The target is a bacterial glyoxalase/fosfomycin resistance/dioxygenase domain-containing protein.

Target sequence: MTLSSIVARPFLPAKDFALSKAFYEALGFEKTLDSQVAIFSCGGAGGFILQNYYVKDWAENFMMQLMVEDLDAWWAHIEGLDLVGRFGVPAPTPPKMQAWGLRLAYVYDPAGVLWHVAEARPDAPQDRA

Starting minibinder sequence: GNYKREVKRLRKYEREVYPYMTDQERKQVGDLLDEVQRILDAGDTSDDGRELIQIDLGLSRHYLRQAAKRR

Computed backbone of the complex, before any changes:
């Protein structure tokens, strides 16, 4: 491929902009700009723009997939944050192998955006005889 | 680009579509365009300042276009 790009960034909703910013900082995402919008880096080539704008059906049907090399380490980190107590989000779902062969944990942000924190390494059933 | 001219264009557009904007859109467009104006008035020519201007103008235009669809 001869075309290149630098980054693709979705615009994510925020119901409580300050709370959402604090949530992503707690997860460990780097906030690279912070004003009327906030820009977060998710590591690698990924990132998103947090906007102070909320529509319930949009936010609750918005999903992000974070592919990670060490899901157990990510889960230990998430568990240690007390996201429920600190941010009032639904309890995160611990790592589980899904029927479609992806091992993942579920994490909701304060607007209802669902993050699939998914293991990049194949423990996938298709690779096993 | 000519950011001062774009702010003026978007403020005119805002006045035209204002009755069709939601309260949330009115707040967001106001805050975004005010930020652009503050950056321009401060003479901030940094890469960060330019990136914010570009994002804020684009997002403002998006909200205004959504309101215009409701006319």
């Amino acid at each position: 491929m001869t075309l290149s790009s630098i980054v693709a960034r979705p615009f994510l909703p925020a119901k409580d902009f300050a709370l959402s910013k604090a949530f992503y900082e707690a997860l460990g995402f780097e906030k690279t700009l912070d004003s009327q919008v906030a820009i977060f880096s998710c590591g690698g080539a990924g990132g998103f723009i947090l906007q102070n704008y909320y529509v319930k059906d949009w936010a609750e049907n918005f999903m992000m997939q974070l592919m990670v090399e060490d899901l157990d380490a990510w889960w230990a980190h998430i568990e240690g944050l007390d996201l429920v107590g600190r941010f009032g989000v639904p309890a995160p779902t611990p790592p589980k192998m899904q029927a479609w062969g992806l091992r993942l944990a579920y994490v909701y942000d304060p607007a209802g955006v669902l993050w699939h924190v998914a293991e990049a390494r194949p423990d996938a059933p298709q690779d096993r005889a | 680009g000519n950011y001062k001219r774009e702010v003026k264009r978007l403020r005119k557009y805002e006045r035209e579509v204002y009755p069709y904007m939601t309260d949330q859109e009115r707040k967001q467009v106001g805050d975004l365009l005010d930020e652009v104006q503050r950056i321009l008035d401060a003479g901030d020519t940094s890469d960060d300042g330019r990136e914010l201007i570009q994002i804020d103008l684009g997002l403002s235009r998006h909200y205004l276009r959504q309101a215009a669809k409701r006319r």

All structures and effects on binding described here are computed predictions, not laboratory measurements.

The first variant, Asp48Phe, is predicted to bind more weakly than the starting design. Asp48, in helix 3 of the binder, rests against target Leu33. A phenylalanine might seem a good partner for that leucine, but the mutant cannot be placed reliably on the target, so the cause of the loss is unclear. Asp48 is retained.

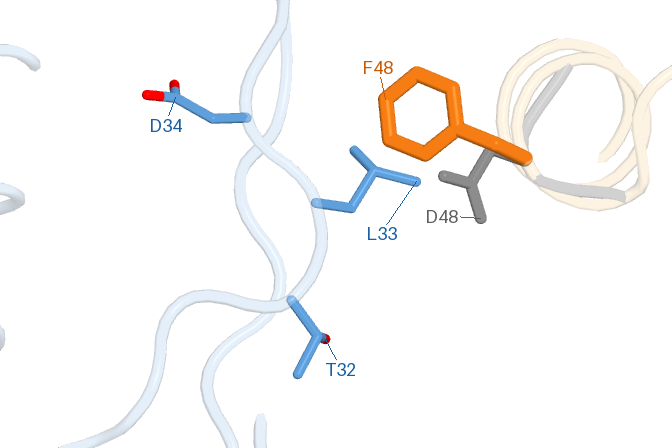
Asp48Phe near target Thr32, Leu33 and Asp34, with the old side chain in gray, the new one in orange and target residues in blue. These views use one predicted model apiece and draw its polar contacts as dashes; the text goes by what most predictions agree on, which may be fewer bonds.

Variant Gln24Val+Glu35Leu is modelled as a severely compromised binder relative to the starting design. In binder helix 2, Gln24 lies against target Tyr53 and Tyr54 and hydrogen-bonds to the Tyr54 backbone, while Glu35 hydrogen-bonds to target Ser35 and touches Gln36. No dependable binding mode emerges for the mutant. Neither aliphatic side chain can form hydrogen bonds, a plausible cause, although the two effects cannot be separated.

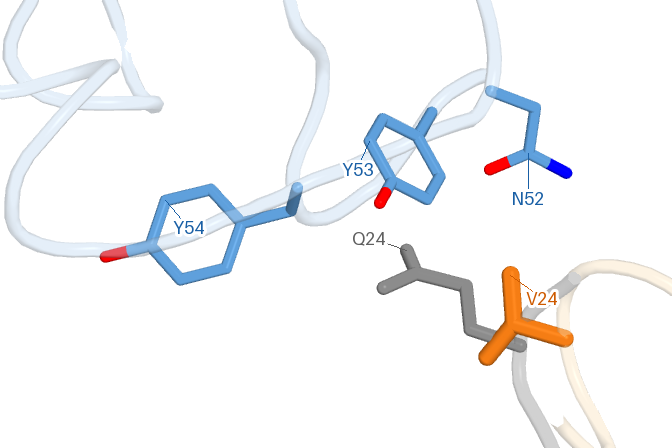
Gln24Val beside target Asn52, Tyr53 and Tyr54.

After Gln28His, the binder is expected to hold the target more tightly than the starting design does. Gln28, in binder helix 2, touches target Asn52 and hydrogen-bonds to its backbone. Histidine preserves both interactions, adds a hydrogen bond to target Gln51 and lies against Tyr53. Its ring probably suits this site by combining polar nitrogens with a flat packing surface. This becomes the best design so far.

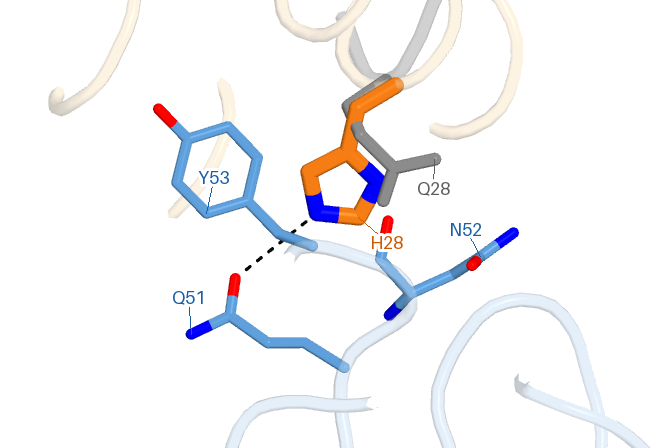
Gln28His with target Gln51, Asn52 and Tyr53.

Judged against the best design so far, the predicted hold of Tyr3Phe+Gln54Glu is neither firmer nor looser. Binder positions 3 (helix 1) and 54 (helix 3) make no persistent contact with the target before or after mutation, which may be why removing a hydroxyl and adding a charge matter little. The pair is not carried forward.

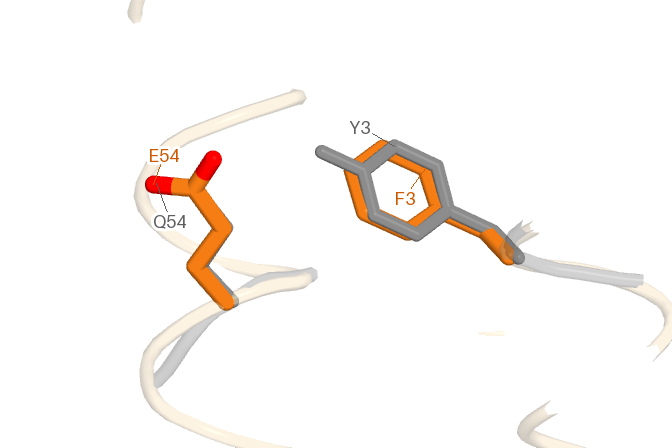
Tyr3Phe+Gln54Glu, with no target residue near enough to be drawn.

Gly1Met+His28Gln is computed to bind more weakly than the best design so far. The binder's first residue stays clear of the target in either form. Returning position 28 to glutamine keeps the interactions with target Asn52 but gives up those with Gln51 and Tyr53. Binder Glu25 also parts from target Tyr53, and binder Leu59 from target Gln51. Given the effect of Gln28His alone, the reversion is the likely cause, and His28 stays.

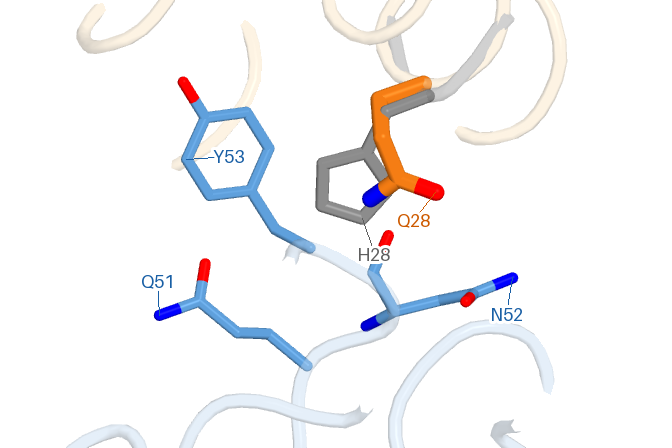
His28Gln with target Gln51, Asn52 and Tyr53.

Variant Gln24Thr+Leu59Tyr behaves in the prediction as a much poorer binder than the best design so far. Binder Gln24 normally reaches the backbone of target Tyr54, and Leu59, in helix 3, fits against target Phe11 and Gln51. The mutant has no well-defined position on the target. Threonine may be too short or tyrosine too bulky, but neither can be singled out.

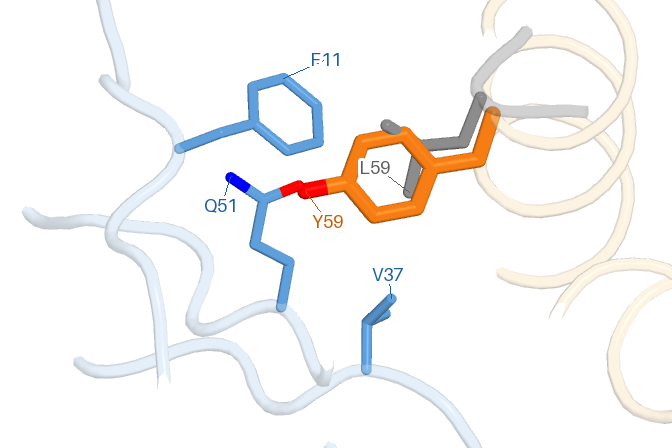
Leu59Tyr near target Phe11, Val37 and Gln51.

After Tyr63Leu, the binder is predicted to hold on more loosely than the best design so far. Tyr63, in binder helix 3, hydrogen-bonds to target Gln51 and leans on Tyr53. Leucine maintains the Tyr53 contact but cannot supply the hydrogen bond, suggesting that hydrophobic contact alone does not replace tyrosine here.

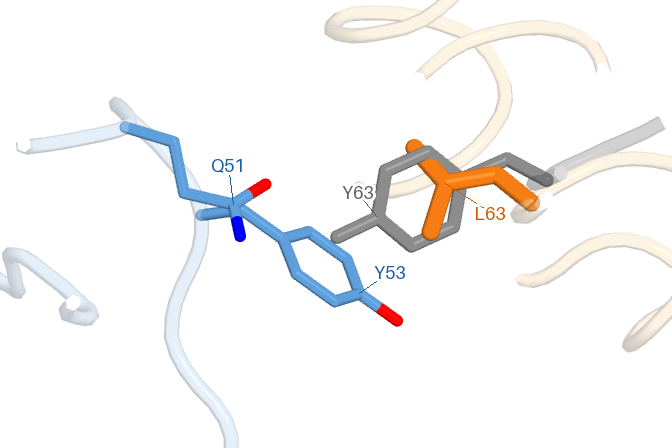
Tyr63Leu beside target Gln51 and Tyr53.

Compared with the best design so far, the modelled hold of Gln24His is far looser. Like glutamine, histidine touches target Tyr53 and hydrogen-bonds to the Tyr54 backbone. The only contact lost lies elsewhere, between binder Glu51 and target Ile39, so the contacts do not account for a drop this large.

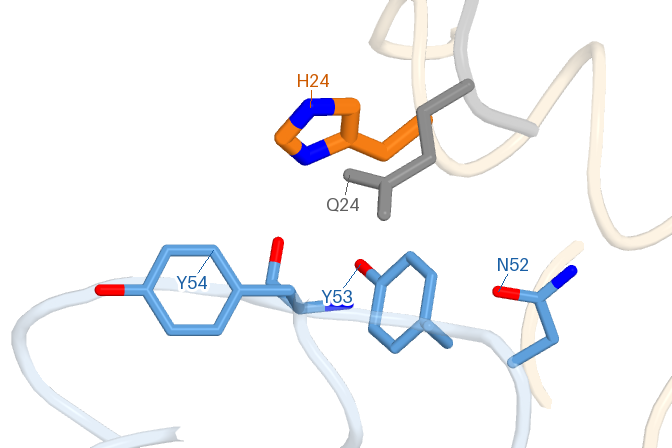
Gln24His with target Asn52, Tyr53 and Tyr54.

Leu52His is expected to bind much more weakly than the best design so far. Leu52, in binder helix 3, sits against target Leu33 and Ser35. Histidine keeps these neighbours, reaches target Val37 and hydrogen-bonds to its backbone, but the surrounding contacts shift. Binder Glu51 loses target Leu33 and Ile39, binder Ile55 exchanges target Val37 for Phe11, and helix 2 gains contacts with target Ser35 and Gln36. The polar ring may disturb hydrophobic packing by more than the new interactions repay.

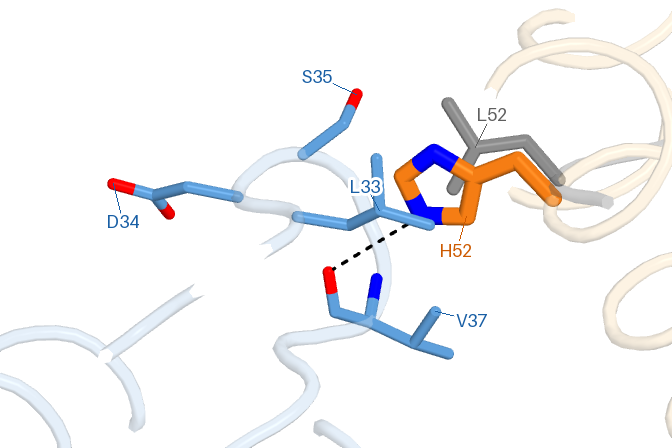
Leu52His among target Leu33, Asp34, Ser35 and Val37.

Variant Gly1Pro is modelled as roughly equivalent to the best design so far. Neither flexible glycine nor rigid proline at the binder's N-terminus engages the target steadily, and the mutation is not adopted.

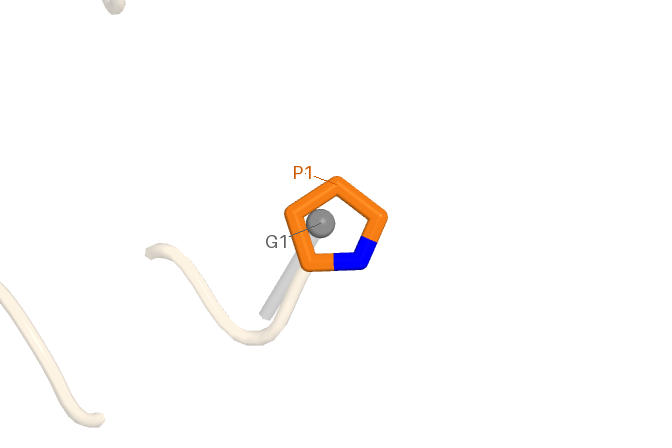
Gly1Pro, with no target residue close enough to appear.

After Leu52Val, the binder is predicted to hold the target about as tightly as the best design so far does. Valine still meets target Leu33 and Ser35, although the hydrogen bond from binder Glu35 to target Ser35 disappears. A smaller aliphatic side chain thus seems acceptable where histidine is not. Leu52 is kept.

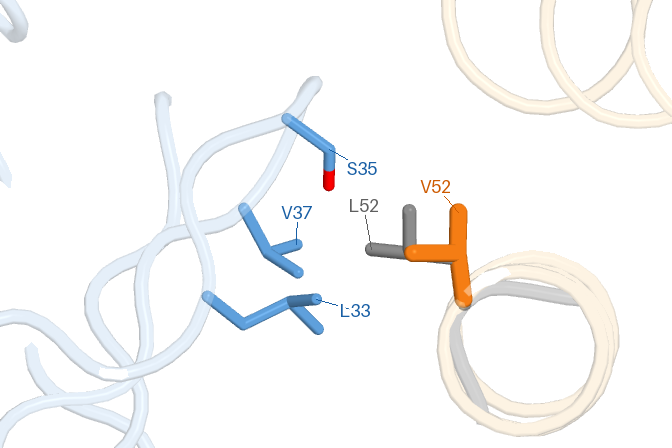
Leu52Val near target Leu33, Ser35 and Val37.

Against the best design so far, the computed hold of Ile55Phe is much looser. Ile55, in binder helix 3, nestles against target Val37 and Ile39. Phenylalanine retains target Ile39 and reaches Phe11 and Ile49 but leaves Val37, while binder Glu51 loses target Ile39. Although this patch is hydrophobic, the large ring may be a poor match for its shape.

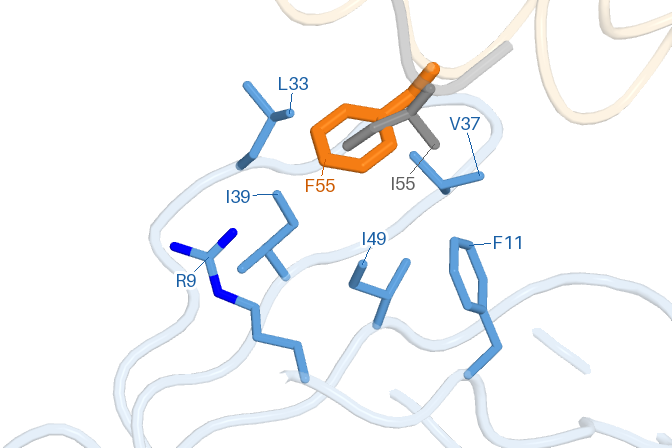
Ile55Phe with target residues including Phe11, Val37, Ile39 and Ile49.

Tyr3Phe+Asp56Met is predicted to bind more strongly than the best design so far. Binder position 3 remains outside the interface. In helix 3, Asp56 only grazes target Val37, whereas methionine settles against both Gln36 and Val37, plausibly because a flexible nonpolar chain covers them better than a short charged one. Binder Leu32 gains target Gln36 and binder Ile55 gains target Phe11. Binder Glu35 loses a hydrogen bond to the target Gln36 backbone, and binder Glu51 loses target Ile39. Neither mutation is tested alone, so the gain belongs to the pair, and both are carried forward with His28.

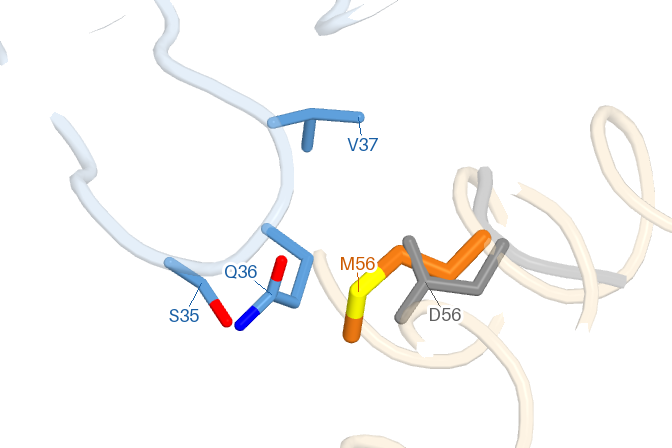
Asp56Met beside target Ser35, Gln36 and Val37.

Variant Leu59Glu is modelled as a compromised binder relative to this updated design. Glutamate still contacts target Phe11 and Gln51, and binder Gln24 gains packing against target Tyr54. However, binder His28 loses its hydrogen bond to target Gln51, and binder Leu32 separates from target Gln36. A carboxylate beside the phenyl ring is probably costly to bury and may unsettle the neighbouring hydrogen bond.

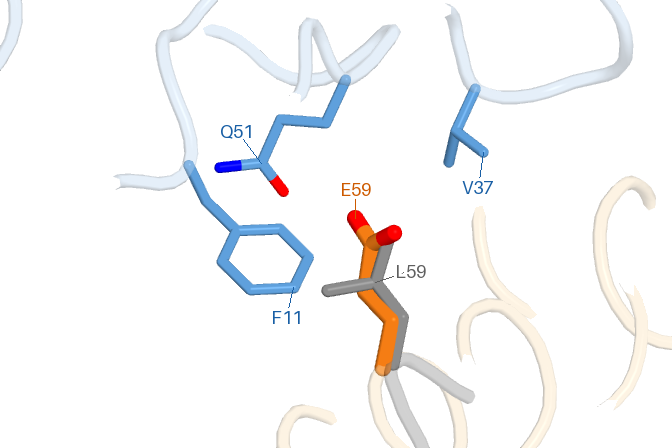
Leu59Glu near target Phe11, Val37 and Gln51.

After Leu52Tyr+Tyr63Ala, the binder is expected to hold on far more loosely than the best design so far. Binder Tyr52 keeps target Leu33 and trades Ser35 for Ile39, while binder Ala63 no longer reaches target Gln51 or Tyr53. Binder His28, Leu32 and Asp48 lose their packing against target Asn52, Gln36 and Leu33, respectively, although binder Gln24 gains packing against target Tyr54. Earlier variants at both positions suggest that either mutation could contribute.

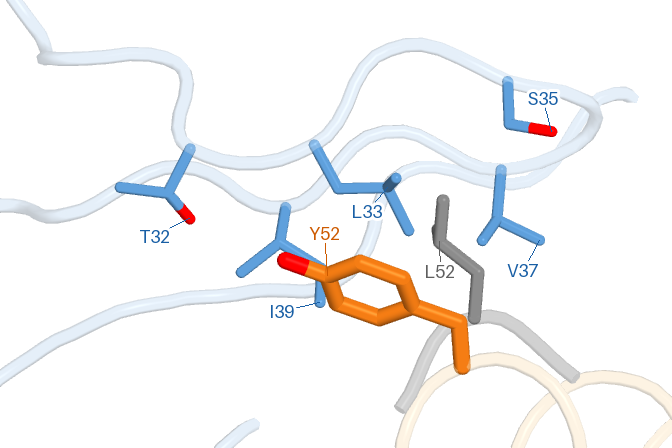
Leu52Tyr with target Thr32, Leu33, Ser35, Val37 and Ile39.

Judged against the best design so far, which now includes Phe3 and Met56, the predicted hold of Gln24His is looser. Histidine stays against target Tyr53 but this time lacks the hydrogen bond to the Tyr54 backbone, and binder Ile55 loses target Phe11. Histidine falls short both with and without that bond, suggesting that the shape or flexibility of glutamine also matters.

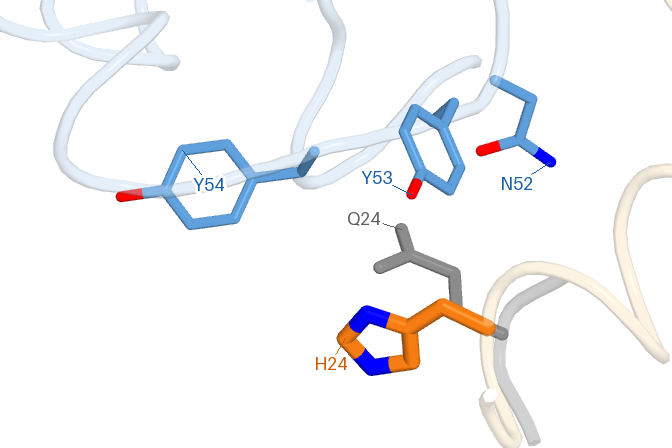
Gln24His alongside target Asn52, Tyr53 and Tyr54.

The best design overall carries Tyr3Phe+Gln28His+Asp56Met. Its interface is modelled with confidence, and it is predicted to bind far more strongly than the starting design.

Final sequence: GNFKREVKRLRKYEREVYPYMTDQERKHVGDLLDEVQRILDAGDTSDDGRELIQIMLGLSRHYLRQAAKRR

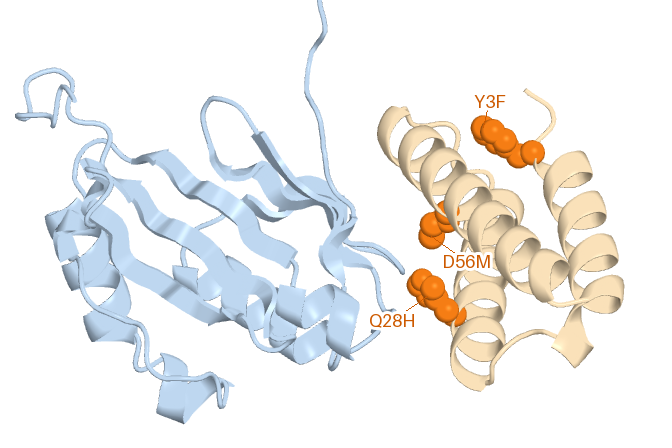
The final complex, with the target in pale blue, the binder in pale orange and side chains that differ from the start as orange spheres.

The predictions favor a binder that lays nonpolar side chains from helix 3 across target Phe11, Leu33, Val37, Ile39 and Ile49. The preferred binder residues are leucine or valine at 52, isoleucine at 55 and leucine at 59, with methionine at 56 favored in combination with Phe3. Beside this patch, they favor side chains that both pack against target Tyr53 and form hydrogen bonds: binder Gln24 to the target Tyr54 backbone, His28 to target Gln51 and the Asn52 backbone, and Tyr63 to target Gln51. The best design also keeps binder Asp48 against target Leu33, binder Glu35 bonded to target Ser35, and a salt bridge from binder Glu51 to target Arg9, although no variant isolates the last two.

The changes to avoid in the binder are histidine at 24 or 52, phenylalanine at 48 or 55, a negative charge at 59, and loss of the hydrogen-bonding rings at 28 and 63. On this surface, predicted binding appears to depend more on side-chain fit than on simply reaching additional target residues.